User: The target is a DUF4907 domain-containing protein from Flavobacterium sp. 9R.

Target sequence: MIINVLTKNCWQNGQQFLKIKYKNGLPALVFAFFLYACSPKKEYQLETIKVNNGWGYTITLGDKTIIKQTIIPVISKEKSFETEKDALKLGTLVVDKLNHDLSPTITKKDIILLAIKI

Starting nanobody, numbered sequentially along the chain: EVQLVESGGGLVQPGGSLRLSCAASGGTLSGSNMGWFRQAPGKEREFVAAIALDEPLTAYADSVKGRFTISADNSKNTAYLQMNSLKPEDTAVYYCAKGRMFRAYDWGQGTLVTVSS

Advisor: All structures and binding outcomes here are computed predictions, with nothing measured in an experiment.

User: What happens in the first trial, with Leu57Glu in the binder's CDR2?

Advisor: Predicted affinity decreases, so the starting design remains the parent, meaning the best design so far. Leu57 rests against the target's Lys108 and Ile112, whereas the glutamate variant cannot be placed with confidence. Although glutamate could in principle pair with lysine, this spot probably prefers a nonpolar partner for the isoleucine and the lysine's hydrocarbon stem.

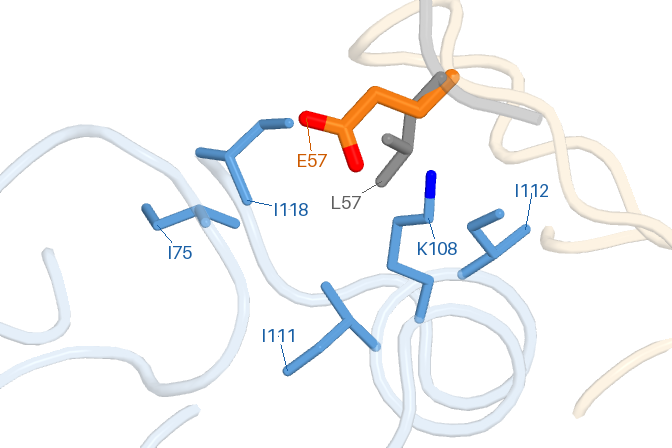
Leu57Glu laid onto the parent's pose near the target's Lys108 and Ile112, with the old side chain gray, the new one orange and target residues blue. The close-ups each come from a single predicted structure, whose polar contacts are dashed; a bond that most other predictions lack is treated as absent in the text.

User: What about Tyr105Asn in CDR3?

Advisor: The substitution is predicted to be harmless but no improvement, and the parent stays. Tyr105 lies against the target's Leu113, while asparagine makes no lasting contact. New contacts may compensate: the binder's Phe102 reaches Leu113, and its Leu57 reaches the target's Ile111.

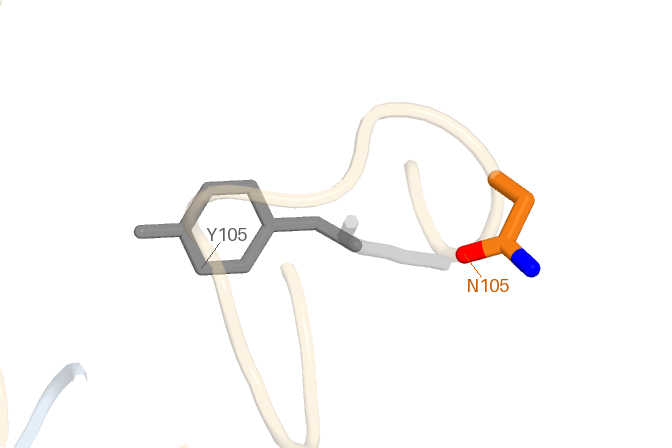
Tyr105Asn, with the old binder laid onto the new pose and no target residue close enough to draw.

User: How does Asn33Ser in CDR1 fare?

Advisor: It is predicted to boost binding, and this variant becomes the parent. Asn33 touches the target's Ile112 and hydrogen-bonds to its backbone. Serine keeps both interactions and adds a hydrogen bond to the backbone of Leu113, while the backbone of the binder's Thr58 gains one to the target's Lys108. The shorter polar side chain may let the binder settle closer to this helix.

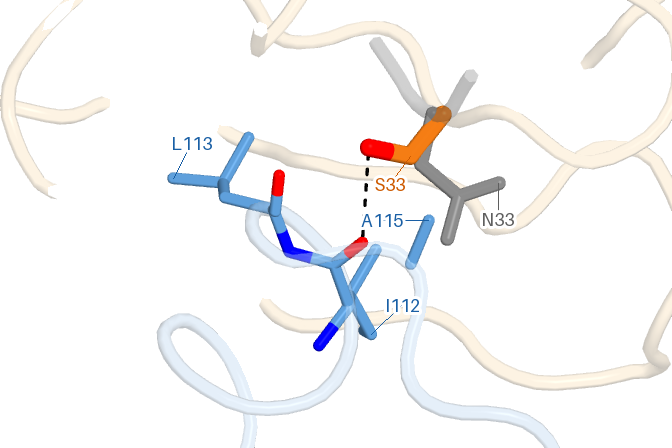
Asn33Ser beside the target's Ile112, Leu113 and Ala115.

User: And Gly99Phe + Tyr105Val, both in CDR3?

Advisor: This variant is less likely to bind, by the model, and is dropped. In the parent, Gly99 grazes the target's Leu113 and Tyr105 leans on it; with both replaced, no reliable binding arrangement emerges. Since losing the tyrosine is tolerated with asparagine, crowding by phenylalanine is a plausible cause, but the trial does not separate the two.

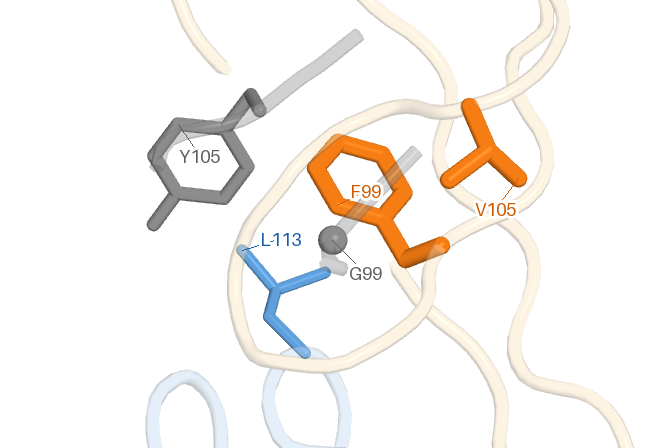
Gly99Phe + Tyr105Val around the target's Leu113.

User: What does Phe102Val do in the same loop?

Advisor: Predicted affinity increases, and Val102 is carried forward. Phenylalanine contacts Thr92, Leu93 and Asp96 on a second target helix, and valine keeps only the first two. A compact nonpolar group may fit that patch better, without pressing a ring against the charged aspartate.

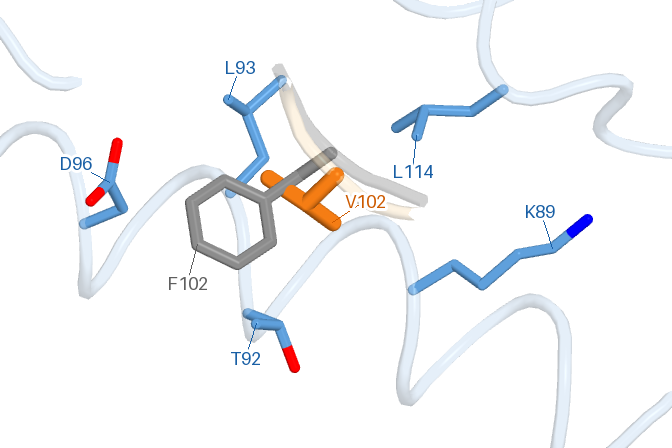
Phe102Val facing the target's Thr92, Leu93 and Asp96.

User: What comes of Gly35Tyr + Val102Pro?

Advisor: The pair is predicted to diminish binding sharply, so the parent stands. Gly35 in CDR1 only skims the target's Leu113, and Val102 sits against Thr92 and Leu93. The variant has no dependable placement. Tyrosine may overfill the space at position 35, proline may distort CDR3, or both may contribute.

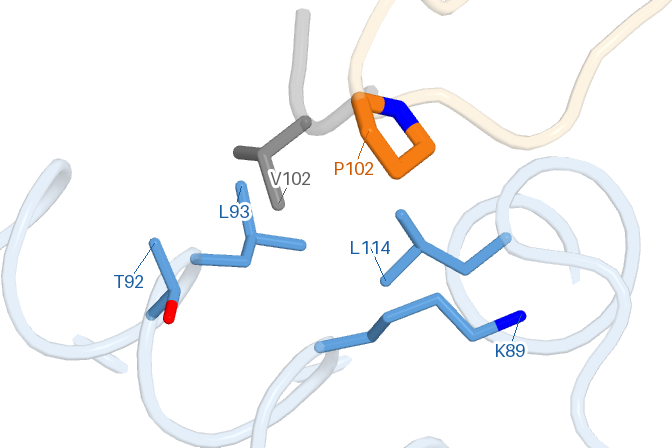
Val102Pro laid onto the parent's pose near the target's Lys89, Thr92, Leu93 and Leu114.

User: What if asparagine returns, in Ser33Asn + Ile51Phe?

Advisor: That combination is predicted to be harmful and is not kept. Asn33 preserves the hydrogen bond to the target's Ile112 backbone and adds contact with Ala115, while position 51 in CDR2 hardly meets Ile112 with either side chain. However, the binder's framework residue Phe47 loses contact with the target's Leu113. The result agrees with the earlier preference for serine, though Phe51 may share responsibility.

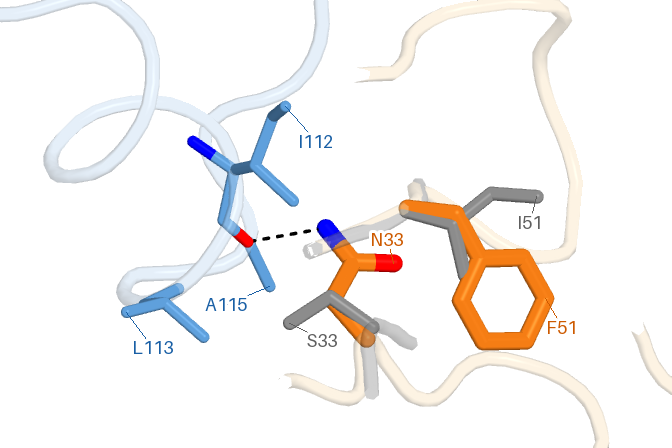
Ser33Asn + Ile51Phe near the target's Ile112, Leu113 and Ala115.

User: How about Gly35Gln + Glu55Ser?

Advisor: Predicted affinity decreases steeply, and neither substitution is retained. The parent's Gly35 brushes the target's Leu113, and its Glu55 in CDR2 lies against Ile118, but the model cannot confidently position the variant. Both replacements of Gly35 accompany large losses, suggesting little room there, although neither is tested alone.

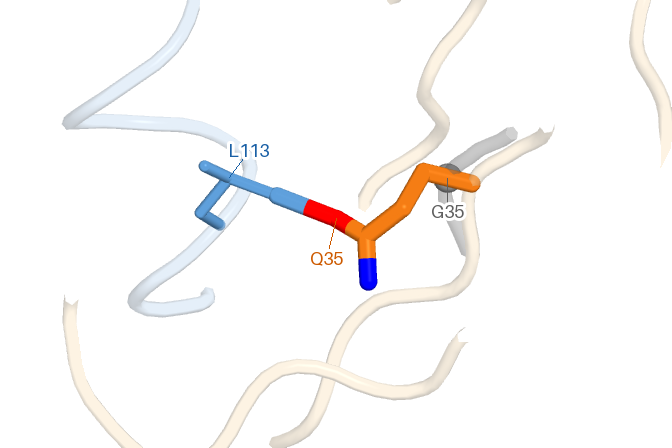
Gly35Gln next to the target's Leu113.

User: What is the effect of Gly99Pro?

Advisor: The model rates this design more likely to bind, making it the new parent. Where glycine scarcely reaches the target's Leu113, proline makes a definite nonpolar contact. Its small ring may fill a gap too tight for the phenylalanine tried earlier, and may also stiffen CDR3.

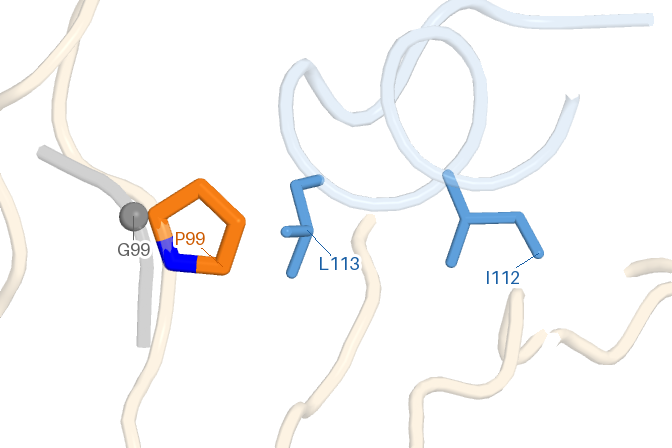
Gly99Pro beside the target's Ile112 and Leu113.

User: And Glu55Val + Pro56Gly in CDR2?

Advisor: Together they are predicted to be helpful, and both are kept. Valine contacts the target's Ile118 as glutamate does, but spares that nonpolar side chain a charged neighbor. Position 56 has no consistent target contact before or after, so any effect of glycine probably comes through loop shape. Neither substitution can be credited alone.

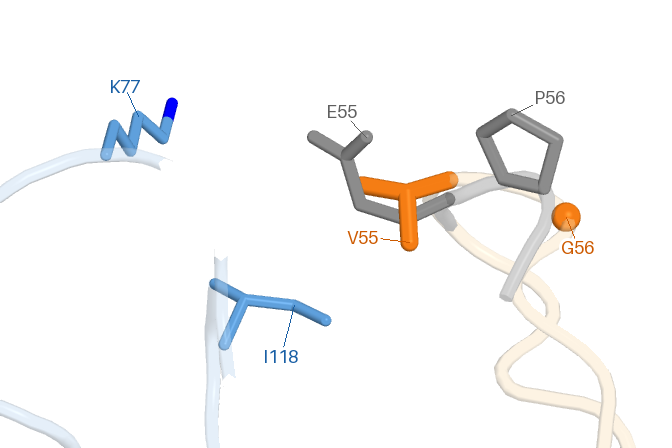
Glu55Val + Pro56Gly, with the target's Lys77 and Ile118.

User: What happens with Ala52Asn + Leu53Thr + Met101Gly?

Advisor: Predicted affinity increases, and all three pass into the parent. In CDR2, Ala52's contact with the target's Ile112 gives way to Asn52's faint touches on Ile112, Ile116 and Ile118, while position 53 has no stable contact either way. In CDR3, Gly101 just reaches the target's Leu113 and Leu114, where methionine has no regular partner. These marginal contacts do not explain the gain or show which substitution matters.

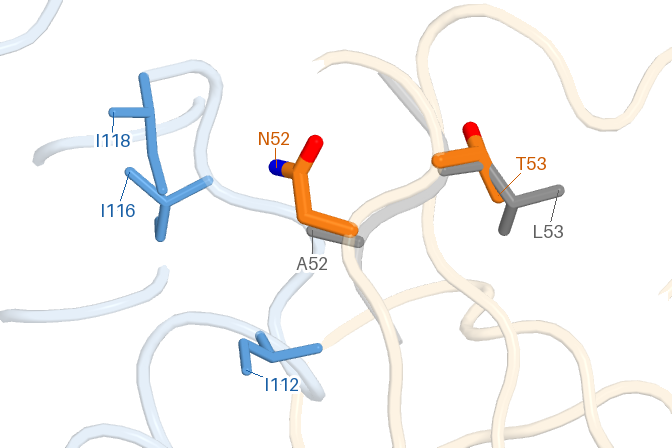
Ala52Asn + Leu53Thr near the target's Ile112, Ile116 and Ile118.

User: How does Ser33Val compare?

Advisor: It is predicted to diminish binding, so serine stays. Valine still touches the target's Ile112 and Ala115, but it has no hydroxyl, and the hydrogen bond to the Ile112 backbone disappears. The binder's framework residue Phe37 also loses the target's Leu113. Position 33 appears to need a hydrogen-bonding group as well as small size.

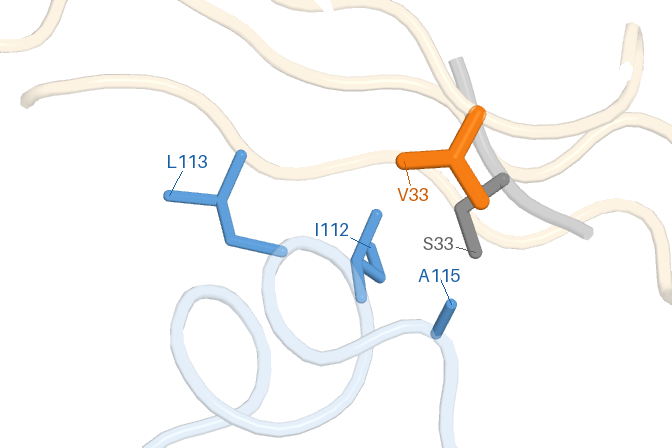
Ser33Val against the target's Ile112, Leu113 and Ala115.

User: What about Ser33Trp + Thr58Phe + Ala59Glu?

Advisor: This design is far less likely to bind, by the model, and is discarded. It also docks differently. Position 33 leaves the target's Ile112 and Ala115, with tryptophan hydrogen-bonding to Thr92 and the Lys89 backbone and touching Lys89, Leu93 and Leu114. In CDR2, the backbone hydrogen bond from position 58 switches from the target's Lys108 to Lys85. Ala59's contacts with Lys108 and Lys109 are replaced by Glu59's salt bridges to Lys85 and Lys89 and a contact with Ala115. The larger side chains probably cannot fit the original arrangement, and the new interactions do not appear to compensate.

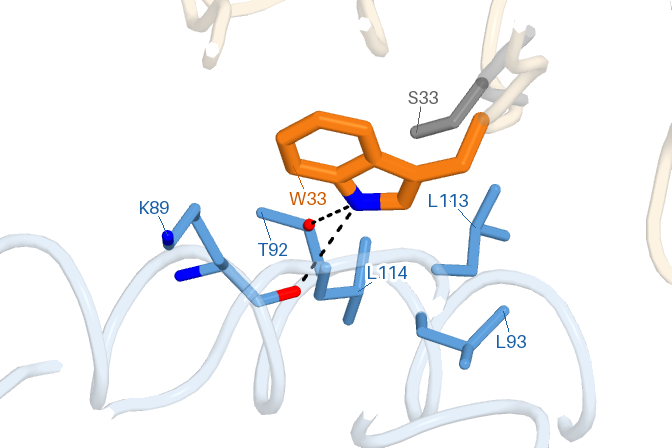
Ser33Trp, with the old binder laid onto the new pose, near the target's Lys89, Thr92, Leu93 and Leu114.

User: What does Tyr105Lys do?

Advisor: It is predicted to be very harmful, and the parent is unchanged. Tyr105 now only grazes the target's Leu113, and lysine holds no contact at all. The binder's Phe37 and Ala50 also lose Leu113, and its Ser33 loses the target's Ala115. Because neutral asparagine is tolerated in an earlier parent, the trouble may be a positive charge near this nonpolar patch more than the missing ring.

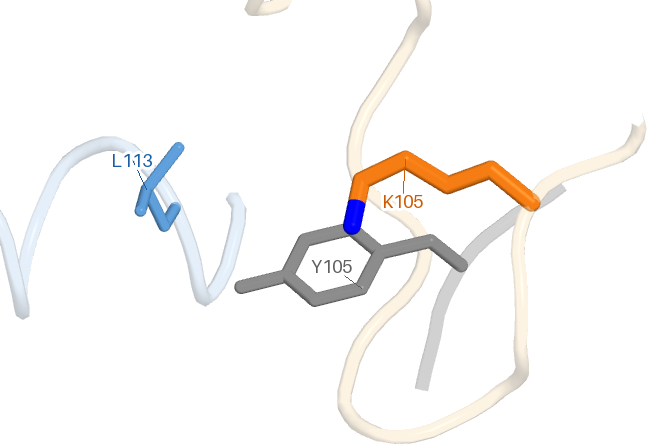
Tyr105Lys near the target's Leu113.

User: And Thr58Gly on its own?

Advisor: Predicted affinity is essentially unchanged, so the parent keeps threonine. The hydrogen bond to the target's Lys108 comes from the binder's backbone and survives with glycine, suggesting that the side chain adds little. The binder's Asn52 and Leu57 gain contact with the target's Ile118, without evident benefit.

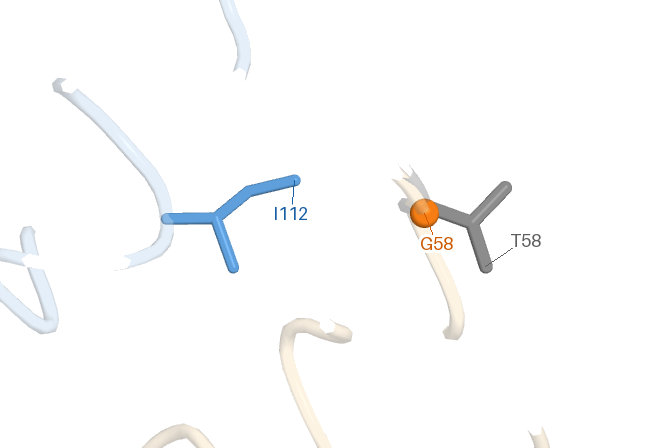
Thr58Gly, with the target's Ile112.

User: How does Ser32Arg + Ala50Pro + Leu57Trp turn out?

Advisor: The model predicts a large decrease in affinity, and the set is rejected. In CDR1, Arg32 loses serine's light touch on the target's Ala115. In CDR2, Pro50 keeps alanine's contacts with Ile112 and Leu113. Trp57 retains Lys108 and Ile112 and spreads onto Ile75, Ile111 and Ile118, but the binder's Ala59 loses Lys108. Tryptophan may push that neighbor away, or proline may strain the binder's strand; the wider contact does not reveal which substitution is responsible.

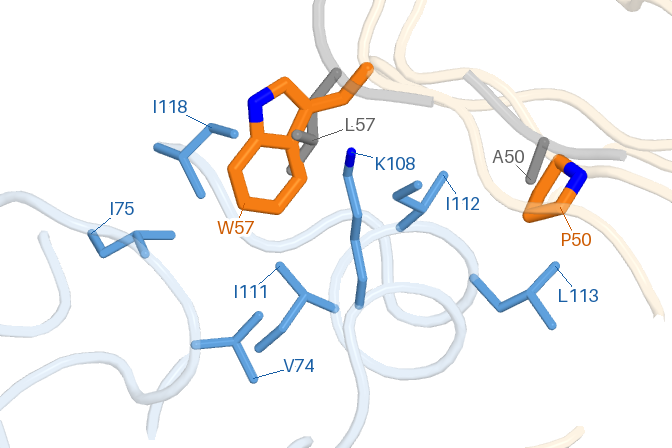
Ala50Pro + Leu57Trp among the target's Ile75, Lys108, Ile111, Ile112, Leu113 and Ile118.

User: What about Val55Trp + Leu57Ile?

Advisor: The pair is predicted to diminish binding, leaving the parent in place. Val55 only lightly meets the target's Ile118 in this parent, and tryptophan makes fuller contact. Ile57 keeps leucine's partners, Lys108 and Ile112, yet the binder's Ala59 again loses Lys108. That recurring loss hints that leucine's shape helps seat this stretch, though Trp55 could also be the cause.

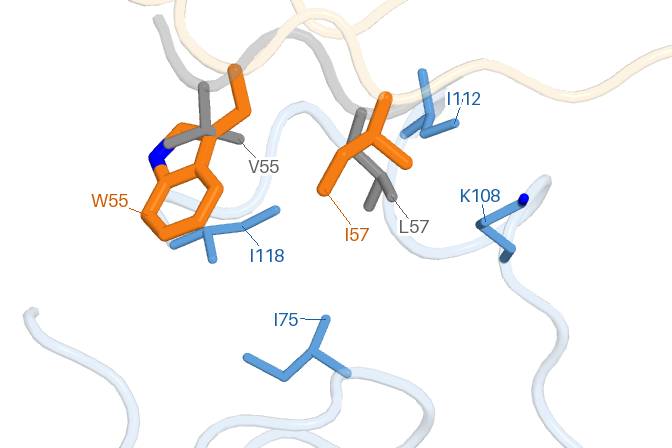
Val55Trp + Leu57Ile near the target's Lys108, Ile112 and Ile118.

User: Which design is best overall?

Advisor: It is the current parent, carrying Asn33Ser + Ala52Asn + Leu53Thr + Glu55Val + Pro56Gly + Gly99Pro + Met101Gly + Phe102Val. By the model, it is far more likely to bind than the starting design, and its interface is predicted with confidence.

Its sequence: EVQLVESGGGLVQPGGSLRLSCAASGGTLSGSSMGWFRQAPGKEREFVAAINTDVGLTAYADSVKGRFTISADNSKNTAYLQMNSLKPEDTAVYYCAKPRGVRAYDWGQGTLVTVSS

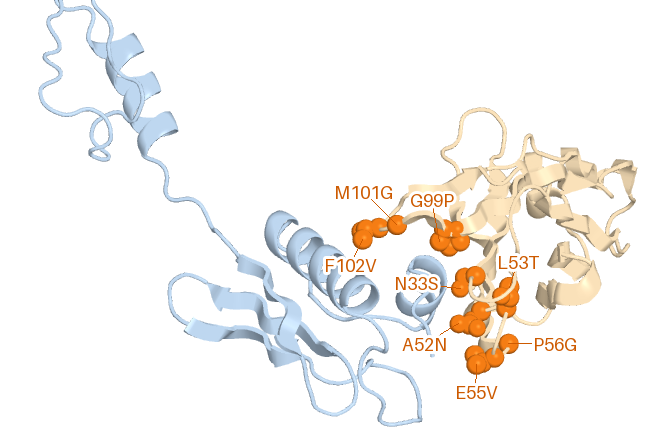
The whole final complex, with the target pale blue, the binder pale orange and side chains that differ from the start as orange spheres.

User: What does this target want from a binder?

Advisor: The predictions favor close nonpolar cover of the target's Ile112 and Leu113. The binder's Phe37, Phe47, Ala50 and Pro99 surround Leu113, while Ala50 and Leu57 meet Ile112. Position 33 does best with a small hydrogen-bond donor, serine, reaching the Ile112 backbone. The target's Lys108 is held by Leu57, Ala59 and the backbone at position 58, and Lys109 by Phe47 and Ala59.

On the other helix, the predictions favor compact valine at binder position 102, against the target's Lys89, Thr92, Leu93 and Leu114. Beside it, the binder's Arg103 forms a salt bridge with Asp96, though no trial tests its importance.

They disfavor glutamate at binder position 57, lysine at 105 and losing the hydrogen bond at 33. With less certainty, since these come only in combinations, they also disfavor replacing Gly35 and putting large aromatic side chains at 33, 55, 57 or 99. In these predictions, a snug fit from modest side chains serves better than extra contact from bulky ones.